The target is the FAD-binding PCMH-type domain of UDP-N-acetylenolpyruvoylglucosamine reductase from Pelagibacter ubique: IGGQTKVYFRPDNLPDLILFLKKFGEKEKIHILGAGSNTLISDEKFDGVVIKLGKNFSNISILPNDVIIAGSACLDKKLSDFALNNGIGGFEFLACIPGTIGGGLKMNAGCFNKEFKDVLVSIQAIDKNGQVFTIPASKVIFKYRSNDLKEDLIFLSASFKGTKKNKEEIENEVLELKKK

The starting design is a 76-residue minibinder: NKEEAQLAYIDAQFMLQTYAPILNDKERNELNGVKSLLKKIMEAPDNKHPERDARIIEESRETLERISRELWDMIN

In silico complex, binder last:
Amino acid sequence: IGGQTKVYFRPDNLPDLILFLKKFGEKEKIHILGAGSNTLISDEKFDGVVIKLGKNFSNISILPNDVIIAGSACLDKKLSDFALNNGIGGFEFLACIPGTIGGGLKMNAGCFNKEFKDVLVSIQAIDKNGQVFTIPASKVIFKYRSNDLKEDLIFLSASFKGTKKNKEEIENEVLELKKK
Amino acid sequence: NKEEAQLAYIDAQFMLQTYAPILNDKERNELNGVKSLLKKIMEAPDNKHPERDARIIEESRETLERISRELWDMIN
């Protein structure tokens, strides 16, 4: 006699995720794991699908005008380090936040009077039918540790805008934030 | 215009990164072309051609939508 069966799905790319959602998305409860978090361990009665977005959802790139696009599975620290290495200020607060970009967007995570809403440009998301779309930041209402987006949306990536800044200034600000 | 161009650029980049396994050469070339045109609008020091730029942005959106439909049909 075993416990309740839990389905664990780890899509490597967006086409695989789309196919899964089209077949099972309306039929199943879906939970997305953040970085380092394993809700499955803490919820032995979860009757549904736990999704861990794979490596192709953690890519990060710089775009024109000090914009960074990052996959939702990307670590907050990786985004902070990437911004520092490219001389882009405004991301220093992420050095103090554990987790992934997807989790941070869901909670409007912040540190020392800075939050994801302060740098967000857009979110790329997928619904339970497998439809992909972009949500501009102007269409998201952020509040303390929440937002107004549908809870069943799965975040795929987000884009952020910083400001050009001296790397030493960014590094010093990160060190100051870590002392707190 | 510059904000609209930036949003379209981001969407084109997203498609290039996340649909890579199933993009054909024509679609990749079109997405890169969209990015090139939009980048010029984003980086222009002034707004000398507002009506031309608006048309480029509209045409870019139409290209993105068409490619999105092609990818959806391919996955289905």

The site spans a set of target strands and a neighboring helix. From the binder's first helix, Ile10 rests against target Val67 and Ser159, while Phe14 sits among target Leu14, Gln124, Val132, Leu156 and Ser157. The binder's third helix and tail meet the target helix around Ile18 and Lys22.

Nothing here is measured: all structures and outcomes are a model's predictions. Each trial mutates the best design so far, called the parent, and is compared with it.

How would S68Q change the binder's engagement with the target?

It strengthens predicted engagement. Ser68, in the binder's third helix, has no lasting contact with the target, whereas the longer glutamine reaches the backbone of target Val132 and hydrogen-bonds to it. The backbone of binder Trp72 also gains a hydrogen bond to target Lys22. Added reach may help, as may glutamine's greater preference for helices, but the new bonds need not be the cause. S68Q is carried forward.

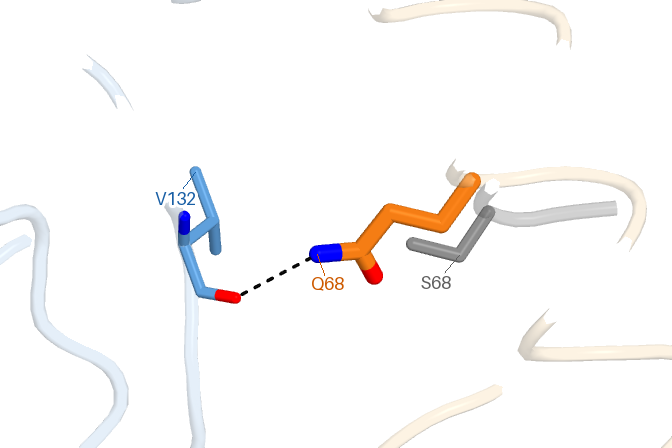
S68Q beside target Val132, with the old side chain in gray, the new one in orange and the target in blue. In every panel, a dashed line is a polar contact in that particular model; the text follows the consensus of the predictions, so the two can differ.

Does L7Q improve complementarity at the interface?

No, predicted binding is about the same, and the parent stays. Leu7, in the binder's first helix, only grazes target Val121 and Ser122. Glutamine hydrogen-bonds to that serine, and the backbone of binder Met42 bonds to target Asn65. However, the bonds that came with S68Q disappear, as does the packing of binder Asp11 against target Thr134, so gains and losses may cancel.

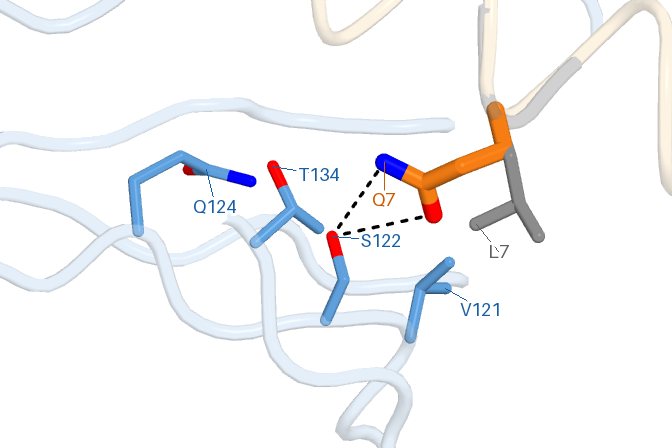
L7Q with target Val121, Ser122, Gln124 and Thr134.

Does the F14I + Q68F variant lose affinity for the target?

Yes, predicted affinity falls sharply, and the pair is dropped. In the parent, binder Phe14 lies between the target's helix and strands, and binder Gln68 bonds to the backbone of target Val132. The variant cannot be placed reliably, so its contacts are unknown. A branched isoleucine may fill the ring's space poorly, and a phenylalanine side chain cannot make glutamine's hydrogen bond, but neither mutation can be blamed alone.

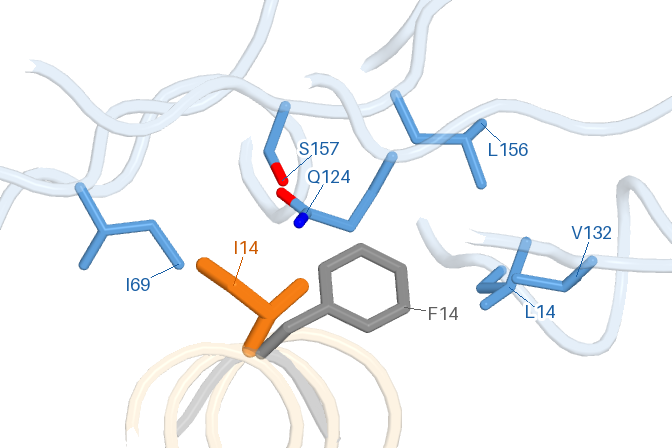
F14I, with the variant laid onto the parent's pose, among target Leu14, Ile69, Gln124, Val132, Leu156 and Ser157.

Does Y9G compromise recognition of the target?

No, modelled recognition is essentially unaffected. Tyr9, in the binder's first helix, lies against target Leu63 and Pro64, while glycine keeps only a trace of contact with Leu63. Binder Ile10 now meets that leucine and binder Gln13 bonds to target Ser61, although binder Asp11 and Trp72 give up some contact. The ring appears dispensable, perhaps because its neighbors compensate. The parent is retained.

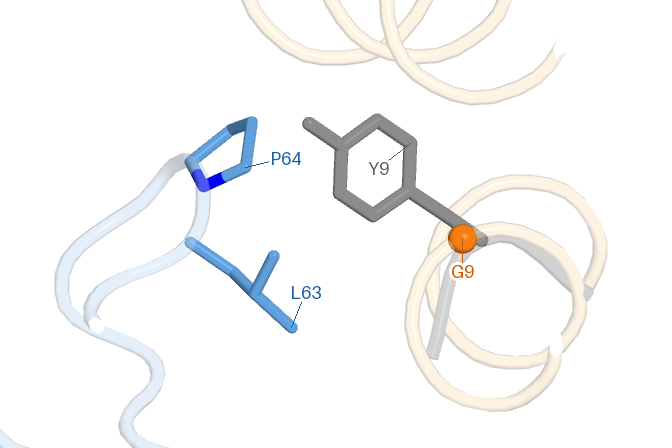
Y9G next to target Leu63 and Pro64.

What would I10F do to the binder's engagement with the target?

It greatly weakens predicted engagement and is discarded. Ile10, in the binder's first helix, fits against Val67 and Ser159 on the target strands. With phenylalanine there is no trustworthy bound arrangement to inspect. One possibility is that this partly polar spot has trouble accommodating a nonpolar side chain that extends farther than isoleucine.

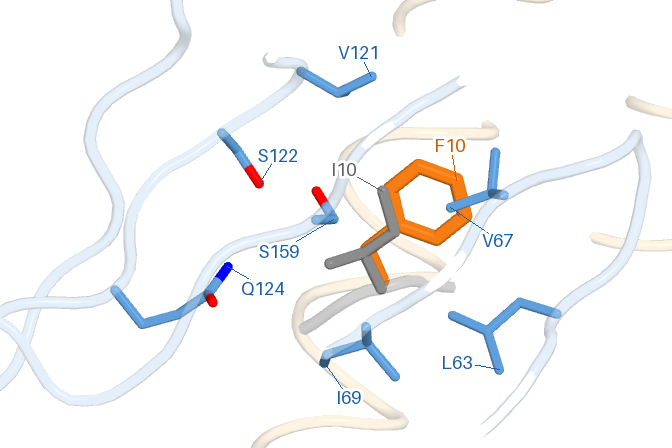
I10F amid target residues including Leu63, Val67, Ser122 and Ser159.

Does W72E make the interface more complementary?

No, computed binding hardly changes, so the parent stands. Trp72, in the binder's third helix, covers target Ile18, Lys22, Gly130 and Gln131, and its backbone bonds to Lys22. Glutamate merely brushes the lysine despite their opposite charges, and binder Gln68 loses its bond to target Val132. The contacts do not explain why so much can go at so little cost.

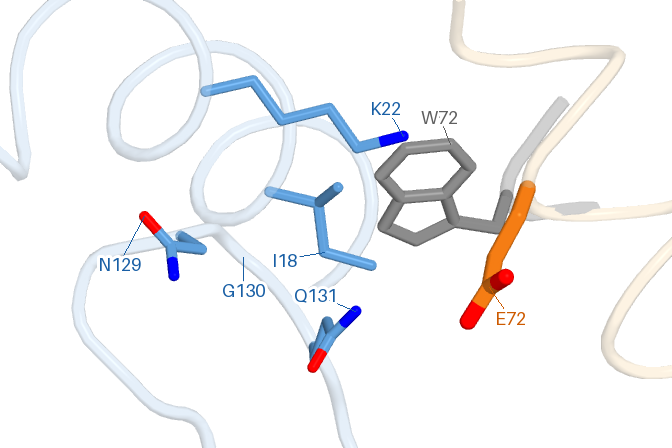
W72E with target Ile18, Lys22, Asn129, Gly130 and Gln131.

Does the Y19F variant give up any affinity?

No, predicted affinity is preserved. The mutation removes the hydroxyl from Tyr19 in the binder's first helix, and the remaining ring still leans on target Leu14 and Ile18. Both partners are nonpolar, which suggests that the hydroxyl contributes little here. With no gain, the parent keeps tyrosine.

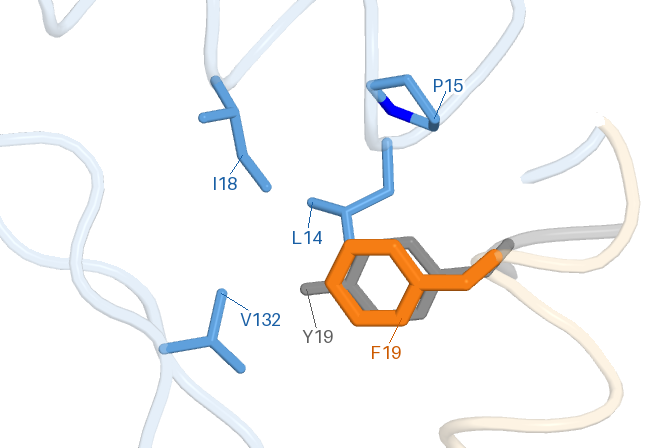
Y19F near target Leu14, Pro15, Ile18 and Val132.

Is recognition of the target compromised by Y9S + F14Q?

Yes, predicted recognition suffers, and neither mutation is kept. In the binder's first helix, Ser9 loses target Pro64 and scarcely reaches Leu63. Binder Gln14 meets target Ile69 and Gln124 and hydrogen-bonds to Ser157, but lacks the ring's contacts with target Leu14, Val132 and Leu156. Elsewhere, binder Gln13 gains a hydrogen bond while Gln68 and Trp72 lose theirs. Since glycine is tolerated at position 9, losing the nonpolar packing of Phe14 is the likelier cause, though it is not isolated.

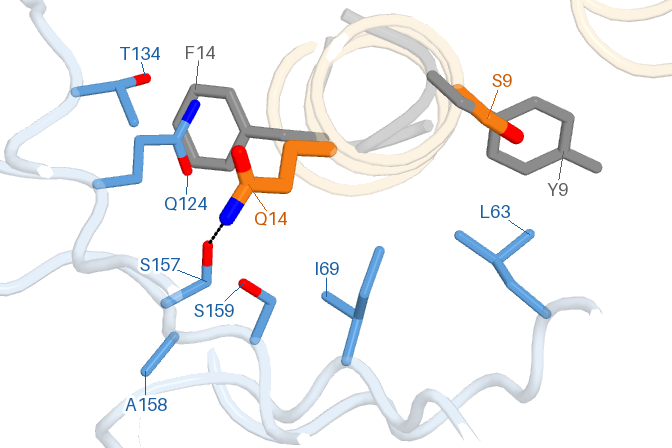
Y9S + F14Q with target residues including Leu63, Ile69, Gln124 and Ser157.

How would I75Y alter engagement with the target?

It weakens modelled engagement, so isoleucine stays. Ile75, in the binder's tail, nestles against Pro15, Ile18 and Leu19 of the target helix, and its backbone bonds to target Lys22. Tyrosine touches all these residues but loses the bond, and binder Phe14 parts from target Leu14. The bulkier ring may shift how the binder sits, disturbing packing some way from the mutation.

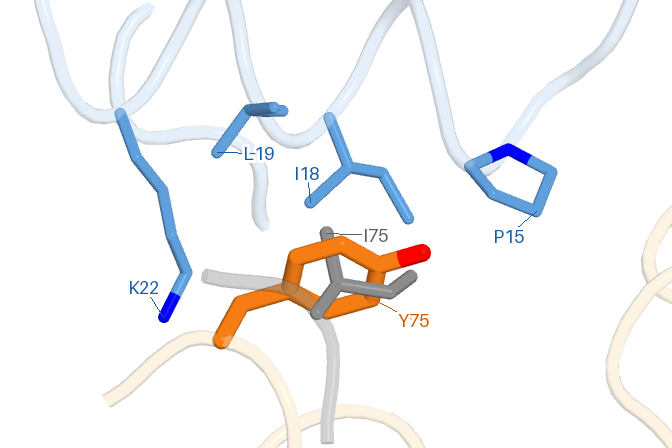
I75Y against target Pro15, Ile18, Leu19 and Lys22.

Does I10Q improve the fit between binder and target?

No, predicted binding stays level, and the parent is unchanged. In the binder's first helix, glutamine keeps isoleucine's contacts with target Val67 and Ser159, adds Leu63, and hydrogen-bonds to Ser122 and Ser159. Binder Gln6 also bonds to target Asn65. The serine bonds may only repay the cost of taking an amide out of water, leaving no net benefit.

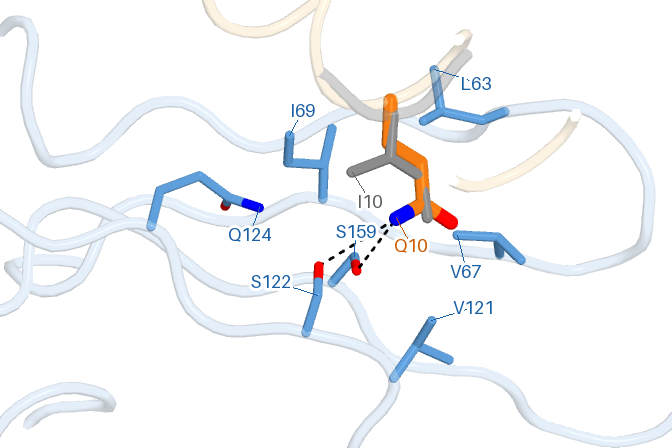
I10Q among target residues including Leu63, Val67, Ser122 and Ser159.

Does the F14L + T18V variant lose affinity?

Yes, the computed loss is large, and the pair is set aside. Both positions lie in the binder's first helix. Leucine at 14 touches target Ile69 and Gln124 but no longer reaches target Leu14, Val132, Leu156 or Ser157. Valine at 18 keeps threonine's contact with target Leu14, while binder Tyr19 loses target Ile18. Being hydrophobic may not suffice at position 14 without the ring's breadth, although T18V could share the blame.

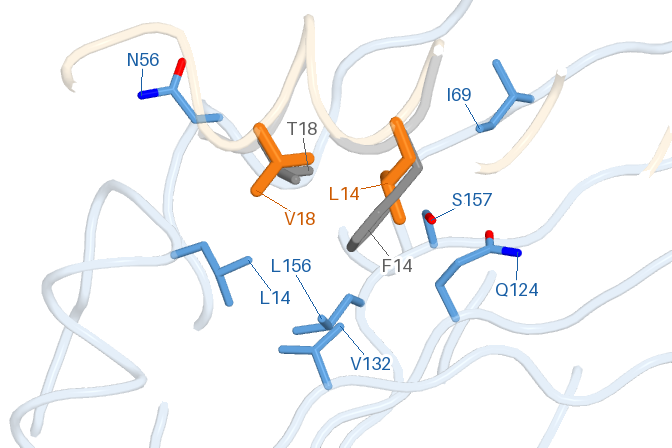
F14L + T18V with target residues including Leu14, Ile69, Gln124, Val132 and Leu156.

Does Q6L impair recognition of the target?

No, predicted recognition is much the same. In the binder's first helix, glutamine and leucine both rest on target Val67. Leucine is the closer chemical match, but binder Ile10 loses its own contact with that valine, while binder Gln13 picks up target Ile69. Packing seems to be redistributed without improving, and the parent remains.

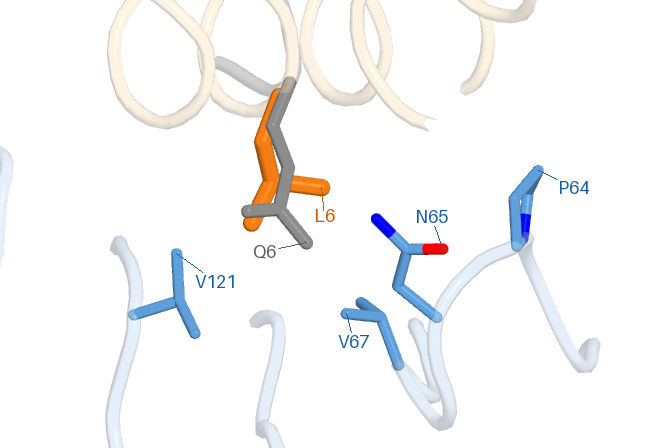
Q6L beside target Pro64, Asn65, Val67 and Val121.

How would I10M affect the binder's hold on the target?

It is predicted to weaken it severely, and is not kept. Methionine preserves the contacts of binder Ile10 with target Val67 and Ser159 and adds target Leu63 and Val121, so contacts alone do not explain the drop. Like phenylalanine, it outreaches isoleucine without offering glutamine's hydrogen bonds to the target serines, which may be why it suits this spot poorly.

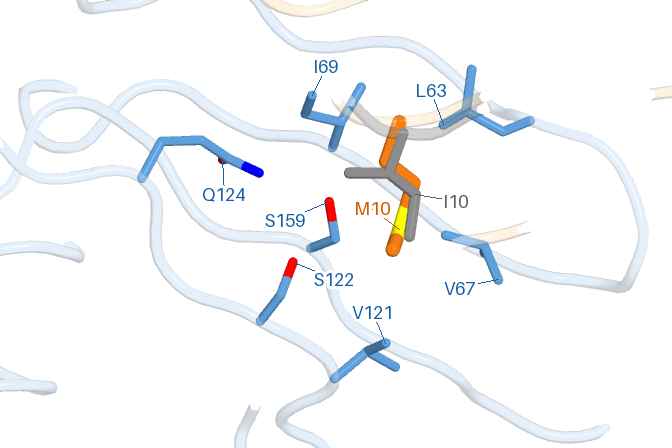
I10M amid target residues including Leu63, Val67, Val121 and Ser159.

Does P21T improve complementarity with the target?

Yes, in the sense that predicted binding improves. Pro21, in the loop after the binder's first helix, touches target Asn13. Threonine makes no persistent target contact, and the bond from binder Gln68 to target Val132 is lost, so the contacts do not account for the gain. Removing proline's backbone constraint might let the loop settle more favorably. P21T joins S68Q in the parent.

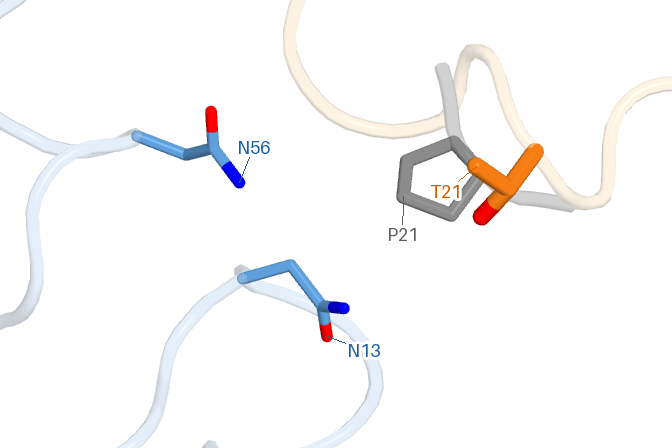
P21T with target Asn13 and Asn56.

Does the D11T + T18S variant lose affinity for the target?

No, it gains predicted affinity. In the binder's first helix, Thr11 keeps aspartate's hydrogen bond to target Thr134, though not its packing, and Ser18 still touches target Leu14. Binder Trp72 trades packing against target Gly130 for a bond to the backbone of target Asn129. A neutral hydroxyl may be cheaper to bury than a carboxylate, but neither mutation is tested alone. Both are carried forward.

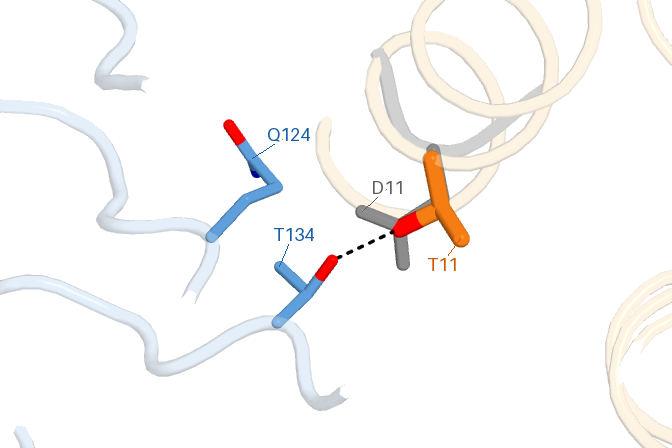
D11T beside target Gln124 and Thr134.

Does Q17N + D73H compromise recognition?

No, modelled recognition is about equal, and the parent is retained. Gln17, in the binder's first helix, hydrogen-bonds to target Ser61, which the shorter asparagine only just reaches. In the binder's third helix, position 73 skims target Lys22 as either aspartate or histidine. Neither the bond nor the negative charge seems essential, unless their effects offset each other.

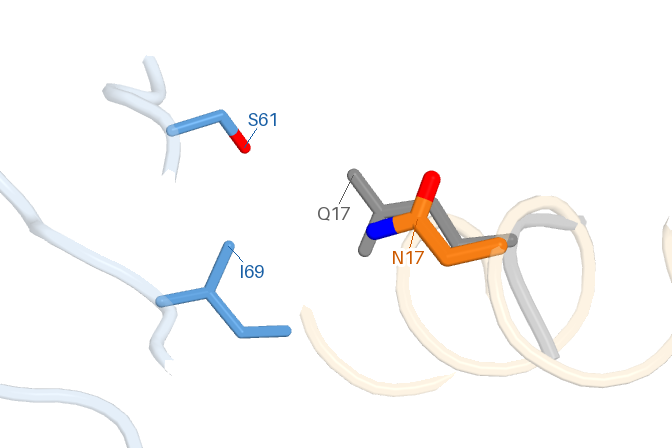
Q17N near target Ser61 and Ile69.

How would Q13M change engagement with the target?

It leaves predicted engagement practically unchanged. Gln13, in the binder's first helix, lies against target Leu63, and methionine does the same. The side chains are similar in length, so reach may matter more than polarity for this contact. The parent keeps glutamine.

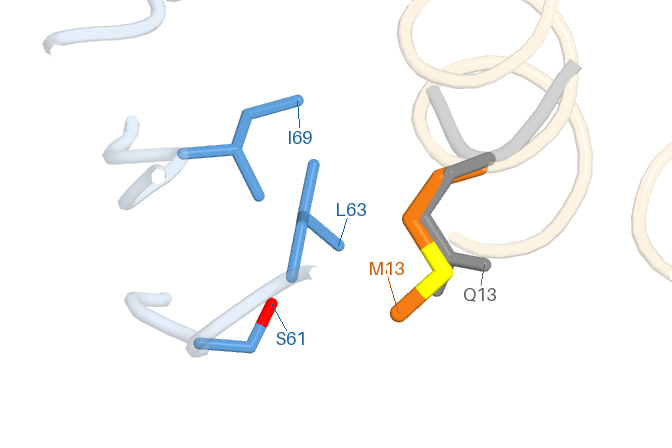
Q13M with target Ser61, Leu63 and Ile69.

Which design comes out best overall?

It carries D11T + T18S + P21T + S68Q, has a confidently modelled interface, and is predicted to bind far better than the start.

Its sequence is: NKEEAQLAYITAQFMLQSYATILNDKERNELNGVKSLLKKIMEAPDNKHPERDARIIEESRETLERIQRELWDMIN

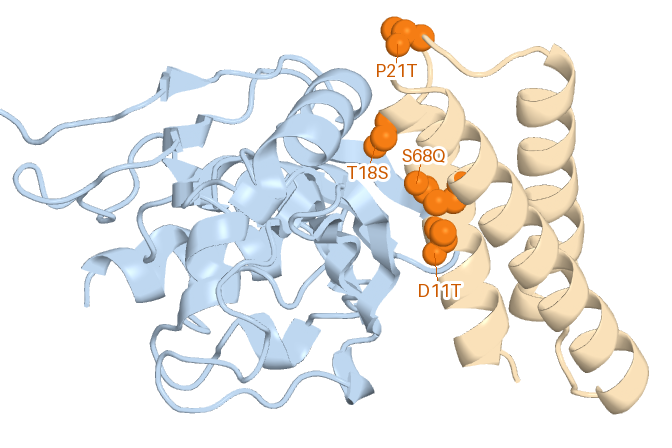
The whole final complex, with the target in pale blue, the binder in pale orange and the side chains that differ from the start as orange spheres.

What does this target want from a binder?

The predictions favor a first helix anchored by Ile10 and Phe14. Binder position 14 appears to need a broad aromatic ring spanning target Leu14, Gln124, Val132, Leu156 and Ser157. Variants with isoleucine, leucine or glutamine there all fare worse, though each carries a second mutation. At binder position 10, compact isoleucine suits target Val67 and Ser159, and glutamine, which bonds to the nearby serines, does about as well. Phenylalanine and methionine are best avoided there. Against the target helix, binder position 75 favors isoleucine over bulky tyrosine.

Around these anchors, the predictions favor binder Thr11 and Ser18 as a pair, small hydroxyl side chains facing target Thr134 and Leu14. They also prefer glutamine to serine at binder position 68 and threonine to proline at 21, though neither keeps a steady target contact in the final complex. Binder positions 6, 7, 9, 13, 17, 19, 72 and 73 tolerate the substitutions tried without benefiting. Extra contact alone is a poor guide to predicted binding, which seems to depend more on keeping side chains of suitable shape at the anchors.